# Side-chain swaps in an antibody Fv against a DUF1971 protein

The target was a DUF1971 domain-containing protein from Sphingomonadales.

Target sequence: MSDPAALPASAAPYRKIGPFDATTLPSGLRAEHRLKEDVWGKLELLEGSVDFVWDDGRTANRHRLTTGNIQWVTPTTPHHLEVSAPFRLTIEFWK

Starting Fv, numbered sequentially along each chain: VH: DVKLQESGGGLVQPGGSLKLSCAASGFTFSDYYMSWVRQTPEKRLEWVAYIVASGRRTYYPDTVKGRFTISRDNAKNTLYLQMNSLKEDTAMYYCARLDEGDYGIGVFDVWGAGTTVTVSS VL: DIQMTQSPSSLSASLGGKVTITCKASQDISKFLAWYQHKPGKGPRLLIHYADTLEPGIPSRFSGSGSGRDYSFSISNLEPEDIATYYCLQYNNKYTFGGGTKLEIK

Folding the sequences together gives this model.
């Protein structure tokens, strides 16, 4: 479970999308993408697994997410998902 | 004001090549993903390519993959489309900016007026 | 690949009236659906994204709705400037435009 880096104390959730599976997951999330400035994402794995990959050049950039895991996504930071197994996940946006 | 201006269209023979340019102004070009979309003579709109802000990743539909190359020069605020092995590619080609919105999934929010490519013998 | 069926292909309506255009996707696109206005000599104009969210500066007489595979777009209080061709775009899995609807006002 990752912690939300630099999330302001005043930030609140404002939208949730999903749940998604391999059929419904937007293809843009499997391509390199990023969130707007001042937007955080809270990705929650409801079932199964996906790989979360940071694309910003950091070391140790790949994280396998499994049922119950939460991955925070920081503003403007490129990333993508890789799918090799069945899953269900949701994404909640905070600002 | 945000502006996109395409150039480089023209008449080309089948099997030929052409390179389009798109000059961007009124926004921080290097902060945006960019794309090309075309309108066929039948008035269908078709996505052609997009490129991430850094230029390091590009994406294509199968219809143009291997023949078309999208690229960008962030120092010149310019987007390019290299088109090779032209065939059923006659269309008006639009430069378009992608806006990720809150979801990180881009939609074409700003378009140029287009440049026409005609492939005929 | 996701296919989009847009209906009707053309329509004619009176000033001040209301029209509705539909798009049907070949699979669930989870509201990743946009609507565009296209006039000759100009690039398309984004009106609505995420099925129902108006872009800044777009009049409230434009509206969108839908979920799953089935989406609708409406223009109320038609004005002369609304003469255009309208397209839906799914952006859930790559990008596919509908076939377009040419709107005429008589």
């Amino acid at each position: 479970m990752s912690d939300p880096a630099a999330l302001p104390a005043s930030a609140a959730p404002y939208r949730k999308i999903g749940p998604f599976d391999a059929t419904t997951l937007p293809s843009g999330l499997r391509a390199e993408h990023r969130l707007k400035e001042d937007v955080w994402g809270k990705l929650e794995l409801l079932e199964g697994s996906v790989d979360f990959v940071w694309d910003d050049g950091r070391t140790a950039n790949r994280h396998r997410l499994t049922t119950g895991n939460i991955q925070w996504v920081t503003p403007t930071t490129p990333h993508h998902l890789e799918v090799s197994a069945p899953f269900r996940l949701t994404i909640e946006f905070w600002k | 004001d945000v502006k996109l201006q395409e150039s480089g269209g023209g008449l080309v023979q089948p099997g030929g090549s052409l390179k389009l340019s798109c000059a961007a102004s009124g926004f921080t070009f290097s902060d945006y993903y960019m794309s090309w979309v075309r309108q066929t003579p039948e008035k269908r709109l078709e996505w052609v390519a997009y490129i991430v802000a850094s230029g390091r990743r590009t994406y294509y539909p199968d219809t143009v993959k291997g023949r078309f190359t999208i690229s960008r020069d962030n120092a010149k605020n310019t987007l390019y489309l290299q088109m090779n092995s032209l065939k059923e590619d006659t269309a008006m080609y639009y430069c378009a900016r992608l806006d990720e919105g809150d979801y990180g999934i881009g939609v074409f929010d700003v378009w140029g007026a287009g440049t026409t490519v005609t492939v005929s013998s | 690949d996701i296919q989009m069926t847009q209906s009707p292909s053309s329509l004619s309506a009176s000033l001040g009236g209301k029209v509705t255009i539909t798009c049907k996707a070949s699979q669930d696109i989870s509201k990743f659906l946009a609507w565009y206005q296209h006039k000759p000599g100009k690039g398309p104009r984004l009106l609505i994204h995420y099925a129902d969210t108006l872009e800044p500066g777009i009049p409230s007489r434009f509206s969108g709705s839908g979920s799953g595979r089935d989406y609708s777009f409406s223009i109320s209080n038609l004005e002369p400037e609304d003469i255009a061709t309208y397209y839906c775009l799914q952006y859930n899995n790559k990008y596919t435009f509908g076939g377009g609807t040419k709107l005429e006002i008589k």

Every structure and binding outcome described here comes from computational prediction, not from measurement.

## Heavy Trp59, heavy Asn102 and light Pro94

The first mutant put tryptophan in place of heavy Tyr59, asparagine in place of heavy Asp102 and proline in place of light Lys94. Predicted binding fell sharply from that of the starting design, which remained the incumbent.

Heavy Trp59 still lay against target Ala31 but lacked the tyrosine's hydrogen bond to the target Glu32 backbone. Heavy Asn102 gave up a hydrogen bond to target Tyr14 and a salt bridge to target Lys95. Light Pro94 lost a backbone hydrogen bond to target Ser27. New contacts nearby apparently did not compensate, though no single swap could be blamed.

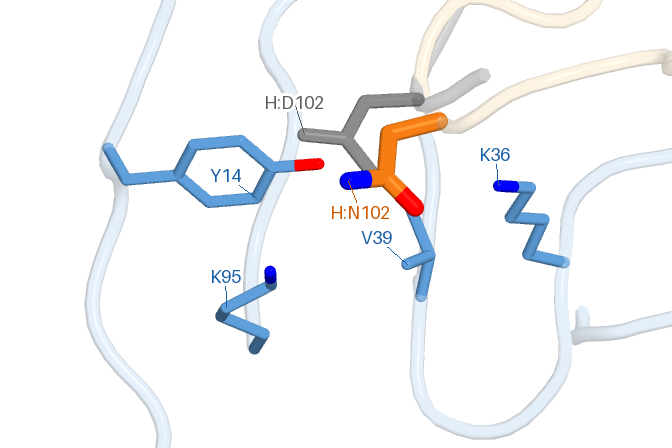
Asparagine (orange) in place of heavy Asp102 (gray), with target Tyr14, Lys36, Val39 and Lys95 in blue. Here and below, any dashes link polar atoms that lie close in one sampled model; the text goes by what most predictions agree on, which may be fewer bonds.

## Heavy Glu31

With glutamate in place of heavy Asp31, the mutant seemed in the model to bind about as strongly as the incumbent, which was retained. Both residues hydrogen-bonded to target Arg34 through their backbone, so side-chain length probably mattered little.

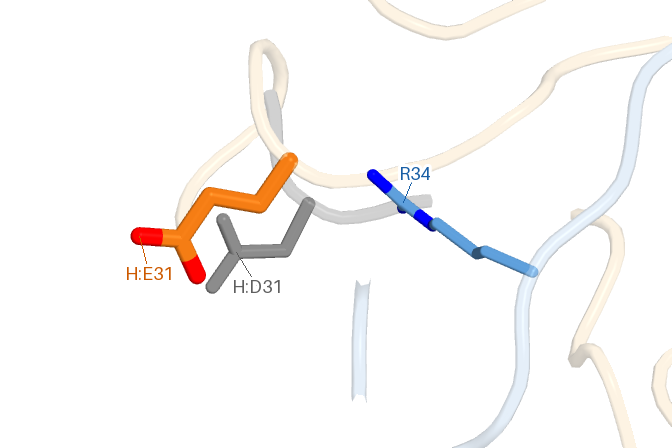
Glutamate in place of heavy Asp31, beside target Arg34.

## Heavy Trp103

Tryptophan in place of heavy Tyr103, in CDR-H3, was expected to associate about as readily as the incumbent and was not adopted. Either ring rested on target Arg15, Ile17 and Phe93, while the hydrogen bond moved from target Arg15 to Tyr14. The patch evidently accepted a larger ring without rewarding it.

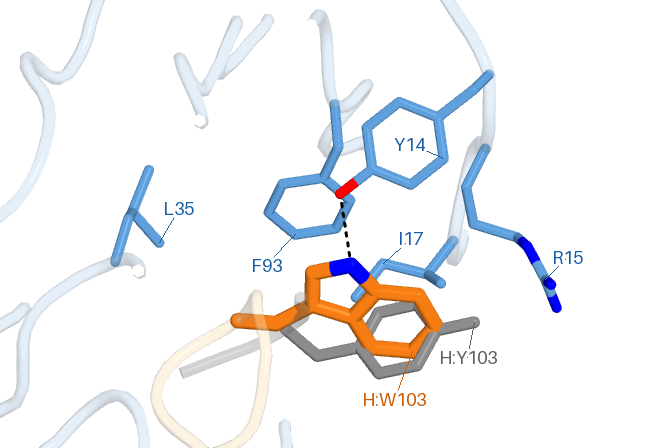
Tryptophan in place of heavy Tyr103, among target Tyr14, Arg15, Ile17 and Phe93.

## Heavy Phe103

For phenylalanine in place of heavy Tyr103, the predicted change in binding was an increase, and this mutant became the incumbent. The ring kept its packing on target Arg15, Ile17 and Phe93 and lost only the hydrogen bond to Arg15. A polar group sheds water on entering an interface, and the hydroxyl's bond may not have repaid that cost.

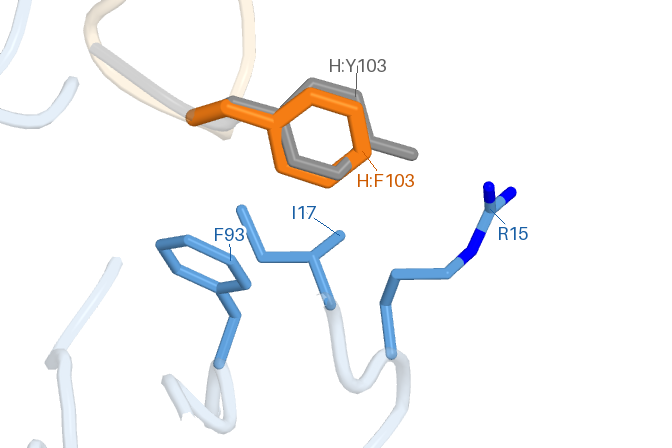
Phenylalanine in place of heavy Tyr103, with target Arg15, Ile17 and Phe93.

## Light Leu28

Leucine in place of light Asp28 appeared to leave computed affinity about level, so the incumbent stood. The aspartate had no stable partner and the leucine merely grazed target Thr24, suggesting a position too peripheral to contribute.

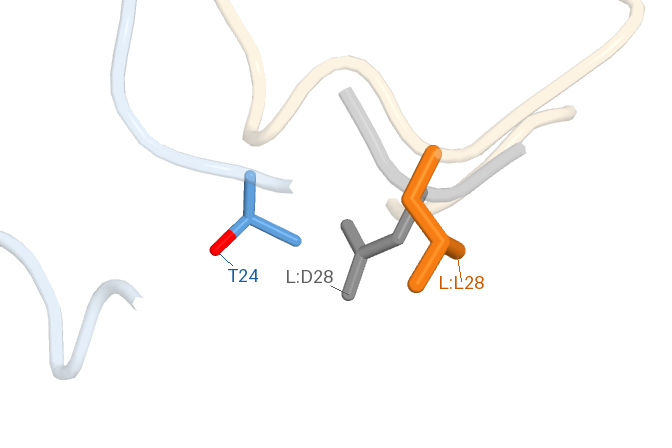
Leucine in place of light Asp28, near target Thr24.

## Heavy Arg103

With arginine in place of heavy Phe103, the mutant was predicted to associate far less readily than the incumbent and was discarded. Arginine still touched target Arg15 and Phe93, but it lost Ile17 and brought a positive charge close to that of Arg15. Repulsion and poorer hydrophobic packing were both plausible causes.

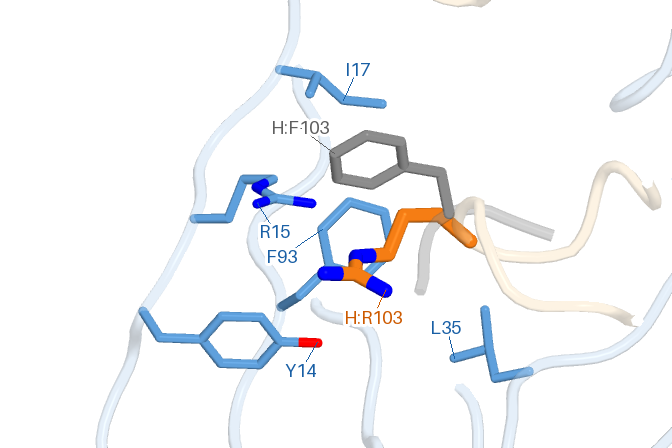
Arginine in place of heavy Phe103, with target Arg15, Ile17 and Phe93.

## Heavy Pro100, heavy Asp101 and light Gln93

This mutant had proline in place of heavy Glu100, aspartate in place of heavy Gly101 and glutamine in place of light Asn93. Modelled binding increased, and all three swaps passed into a new incumbent.

Heavy Pro100 traded a salt bridge with target Arg34 for packing against it, and heavy Asp99 lost its bridge to target Lys36. Heavy Asp101, like the glycine, only brushed that lysine. Light Gln93, longer than asparagine, reached the backbone of target Leu25 and formed a hydrogen bond. This mutant alone could not apportion the credit.

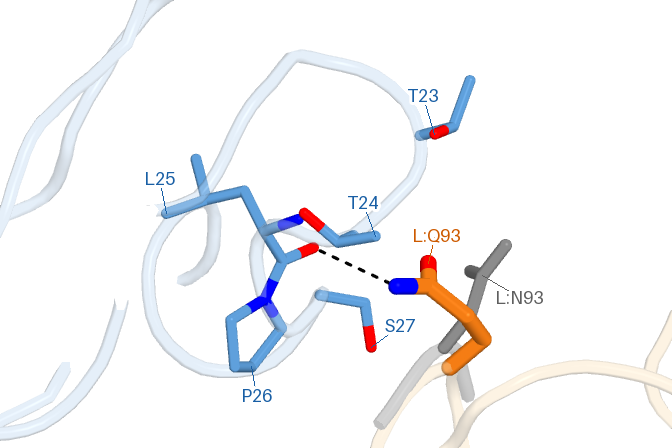
Glutamine in place of light Asn93, beside target Thr24, Leu25, Pro26 and Ser27.

## Heavy Glu31, Lys102 and Trp103

The heavy chain next took glutamate in place of Asp31, lysine in place of Asp102 and tryptophan in place of Phe103. The model indicated much weaker binding than for the incumbent, and none was kept.

Heavy Glu31 preserved its backbone bond, but heavy Trp103 lost target Arg15, and heavy Lys102 found no lasting partner. The aspartate had sat loosely near target Arg15 and Lys36, so a positive charge may have been unwelcome, although that swap was not tested alone.

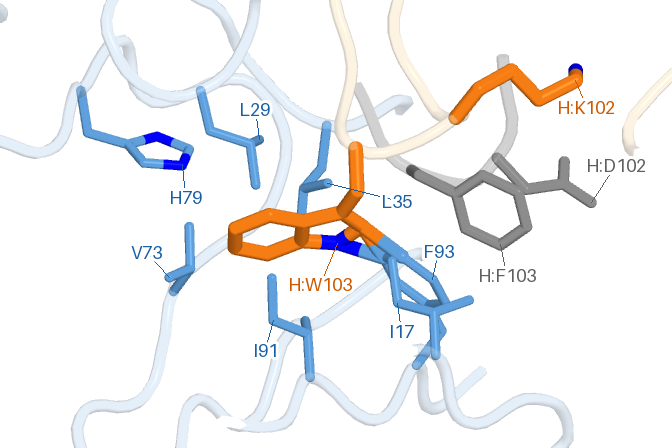
Tryptophan in place of heavy Phe103 and lysine in place of heavy Asp102, with target Ile17, Leu35 and Phe93.

## Heavy Leu101

Leucine in place of heavy Asp101 was expected to associate as readily as the incumbent, which stayed. Both side chains only skimmed target Lys36, and the return of heavy Asp99's salt bridge brought no evident benefit. The charge at heavy 101 thus seemed dispensable.

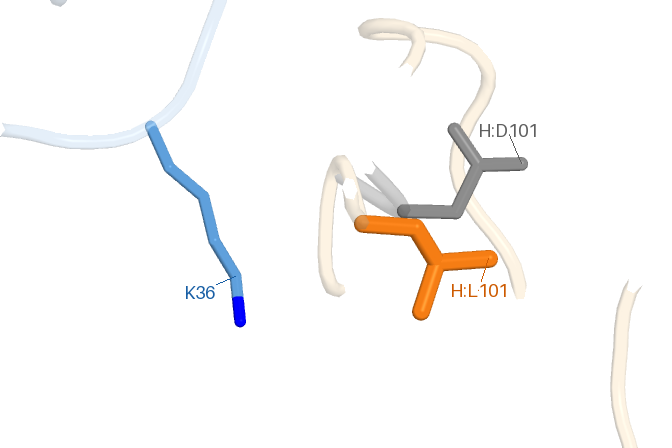
Leucine in place of heavy Asp101, near target Lys36.

## Heavy Ala100

For alanine in place of heavy Pro100, predicted binding decreased, so proline was retained. Packing against target Arg34 dwindled to a glancing touch, and restoring the bridge from heavy Asp99 to target Lys36 did not offset it. Proline probably contributed surface, and perhaps loop rigidity as well.

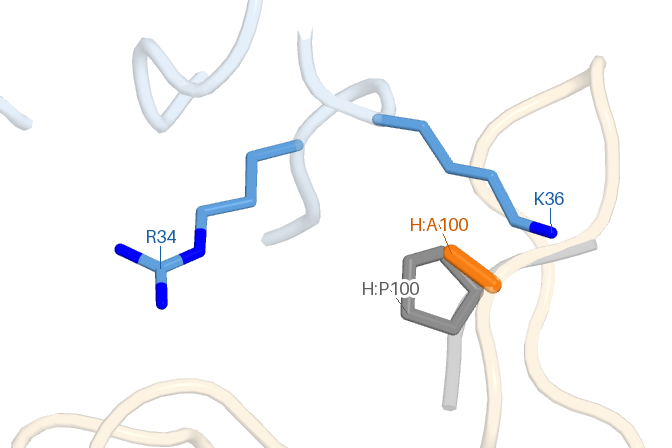
Alanine in place of heavy Pro100, with target Arg34 and Lys36.

## Heavy Asp103, light Leu92 and light Asn93

Here the swaps were aspartate in place of heavy Phe103, leucine in place of light Asn92 and asparagine in place of light Gln93. The mutant seemed, by computation, to bind less strongly than the incumbent and was dropped.

Heavy Asp103 and Asp101 both formed salt bridges with target Arg15, and light Leu92 gained packing on target Pro26. However, heavy 103 lost target Ile17, and light 93 lost its bond to target Leu25. Together, the losses apparently outweighed the new charge pairs.

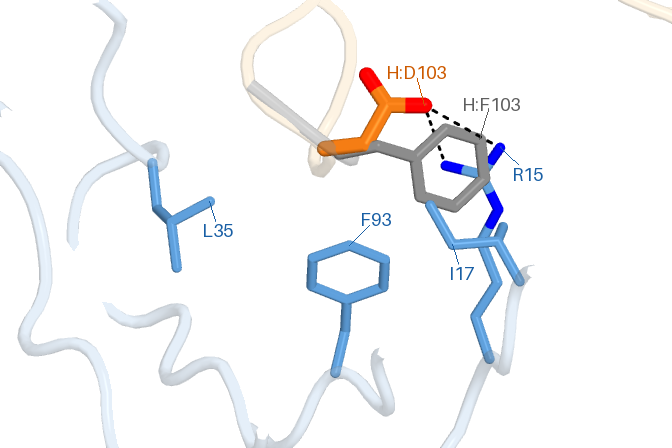
Aspartate in place of heavy Phe103, with target Arg15, Ile17 and Phe93.

## Heavy Gly100, heavy Tyr103 and light Ala92

Glycine in place of heavy Pro100, tyrosine in place of heavy Phe103 and alanine in place of light Asn92 were predicted to make association less favorable, leaving the incumbent unchanged.

Heavy Gly100 abandoned target Arg34, while heavy Tyr103 hydrogen-bonded to target Arg15 but slipped off Ile17. Light Ala92 kept the backbone bond to target Ser27. The decline agreed with the single swaps at heavy 100 and 103, despite added salt bridges to target Lys36 and Lys95.

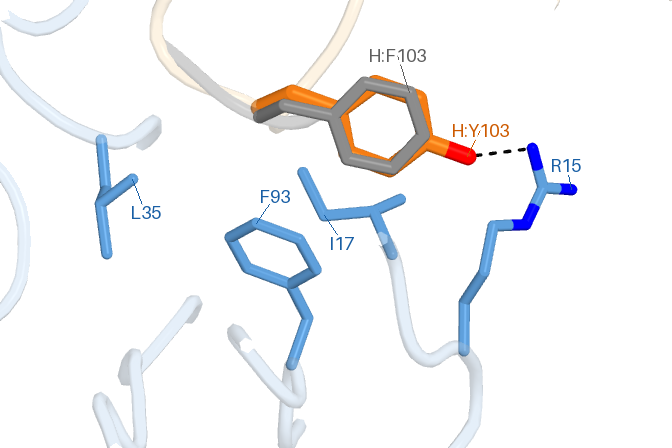
Tyrosine in place of heavy Phe103, with target Arg15, Ile17 and Phe93.

## Light Tyr92

With tyrosine in place of light Asn92, in CDR-L3, computed binding increased, making this mutant the incumbent. The backbone bond to target Ser27 persisted, while the tyrosine added packing on target Thr24 and Pro26 and a hydrogen bond to the Thr24 backbone. Heavy Ile105 also gained contact with target Gly28. Aromatic rings pair well with proline, which probably helped on this loop.

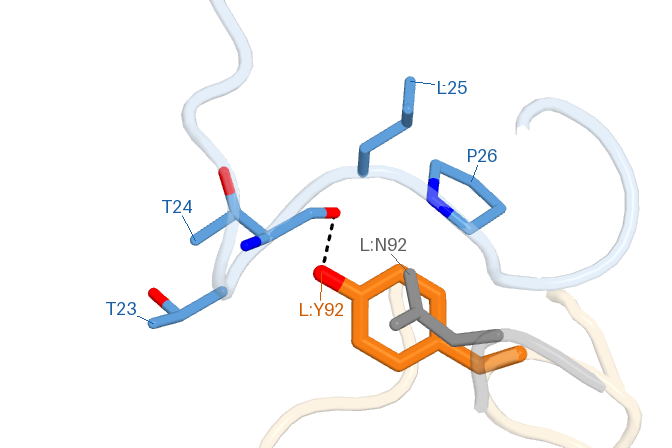
Tyrosine in place of light Asn92, beside target Thr24, Leu25 and Pro26.

## Heavy Pro57

Proline in place of heavy Arg57, in CDR-H2, appeared in the model to bind less strongly than the incumbent and was rejected. It still touched target Glu32, but the salt bridges to target Glu32 and Asp55 vanished. This acidic pair most likely needed a positive partner.

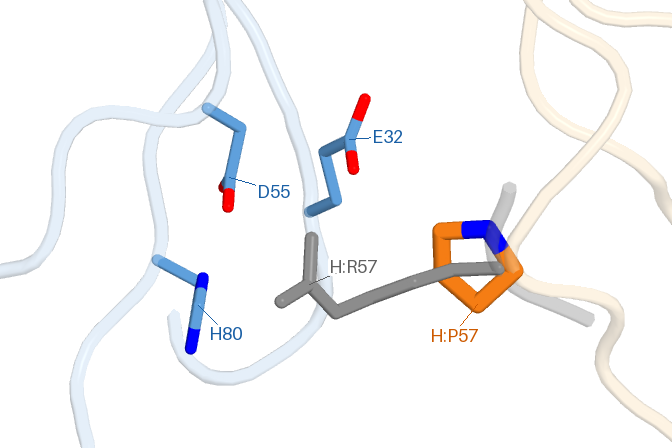
Proline in place of heavy Arg57, with target Glu32, Asp55 and His80.

## Heavy Asn56, Tyr103 and Phe105

A heavy chain with asparagine in place of Arg56, tyrosine in place of Phe103 and phenylalanine in place of Ile105 was expected to associate much less readily, and the incumbent held.

Heavy Asn56 lost the salt bridge to target Asp55, and heavy Asp102 lost one to target Lys36. Heavy Tyr103 left target Arg15 and Ile17 for Leu29 and Ile91, while heavy Phe105 moved from target Pro26 and Leu29 toward Ser27 and Ala31. CDR-H3 seemed to have been displaced, though the swap responsible was not isolated.

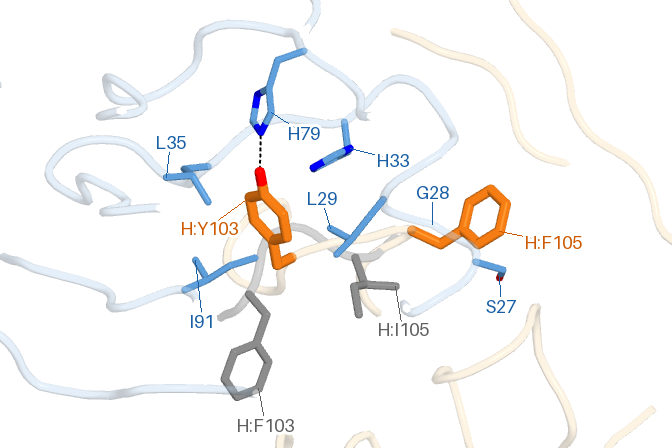
Tyrosine in place of heavy Phe103 and phenylalanine in place of heavy Ile105, with target Ser27, Gly28, Leu29 and Ile91.

## The resulting design

The best design carried heavy Pro100, Asp101 and Phe103 with light Tyr92 and Gln93. Its interface was confidently modelled, and its predicted binding far exceeded that of the starting Fv.

Final sequence: VH: DVKLQESGGGLVQPGGSLKLSCAASGFTFSDYYMSWVRQTPEKRLEWVAYIVASGRRTYYPDTVKGRFTISRDNAKNTLYLQMNSLKEDTAMYYCARLDPDDFGIGVFDVWGAGTTVTVSS VL: DIQMTQSPSSLSASLGGKVTITCKASQDISKFLAWYQHKPGKGPRLLIHYADTLEPGIPSRFSGSGSGRDYSFSISNLEPEDIATYYCLQYYQKYTFGGGTKLEIK

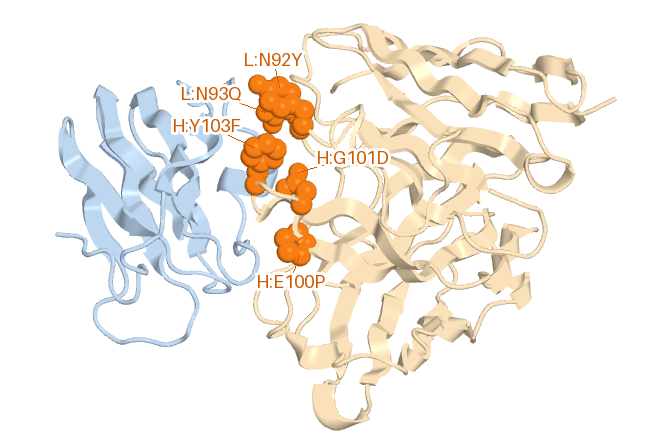
The final complex, with the target pale blue, the binder pale orange and the changed side chains as orange spheres.

## What this target wants

On target Arg15, Ile17 and Phe93, the predictions favored a nonpolar aromatic ring at heavy 103, with phenylalanine the best tried. Along the target loop from Thr24 to Leu29, they favored tyrosine at light 92, in a design that also had light Gln93 bonding to the backbone and heavy Ile105 providing packing. Target Arg34 was best met by proline at heavy 100, and the acidic pair Glu32 and Asp55 by arginine at heavy 57.

Heavy Arg56, Tyr59 and Asp102 and light Lys94 also looked worth keeping, although they were changed only in combinations. Heavy 31 and 101 and light 28 tolerated the swaps tried. The predictions argued against charge at heavy 103, small residues at heavy 100, and giving up close packing for extra salt bridges.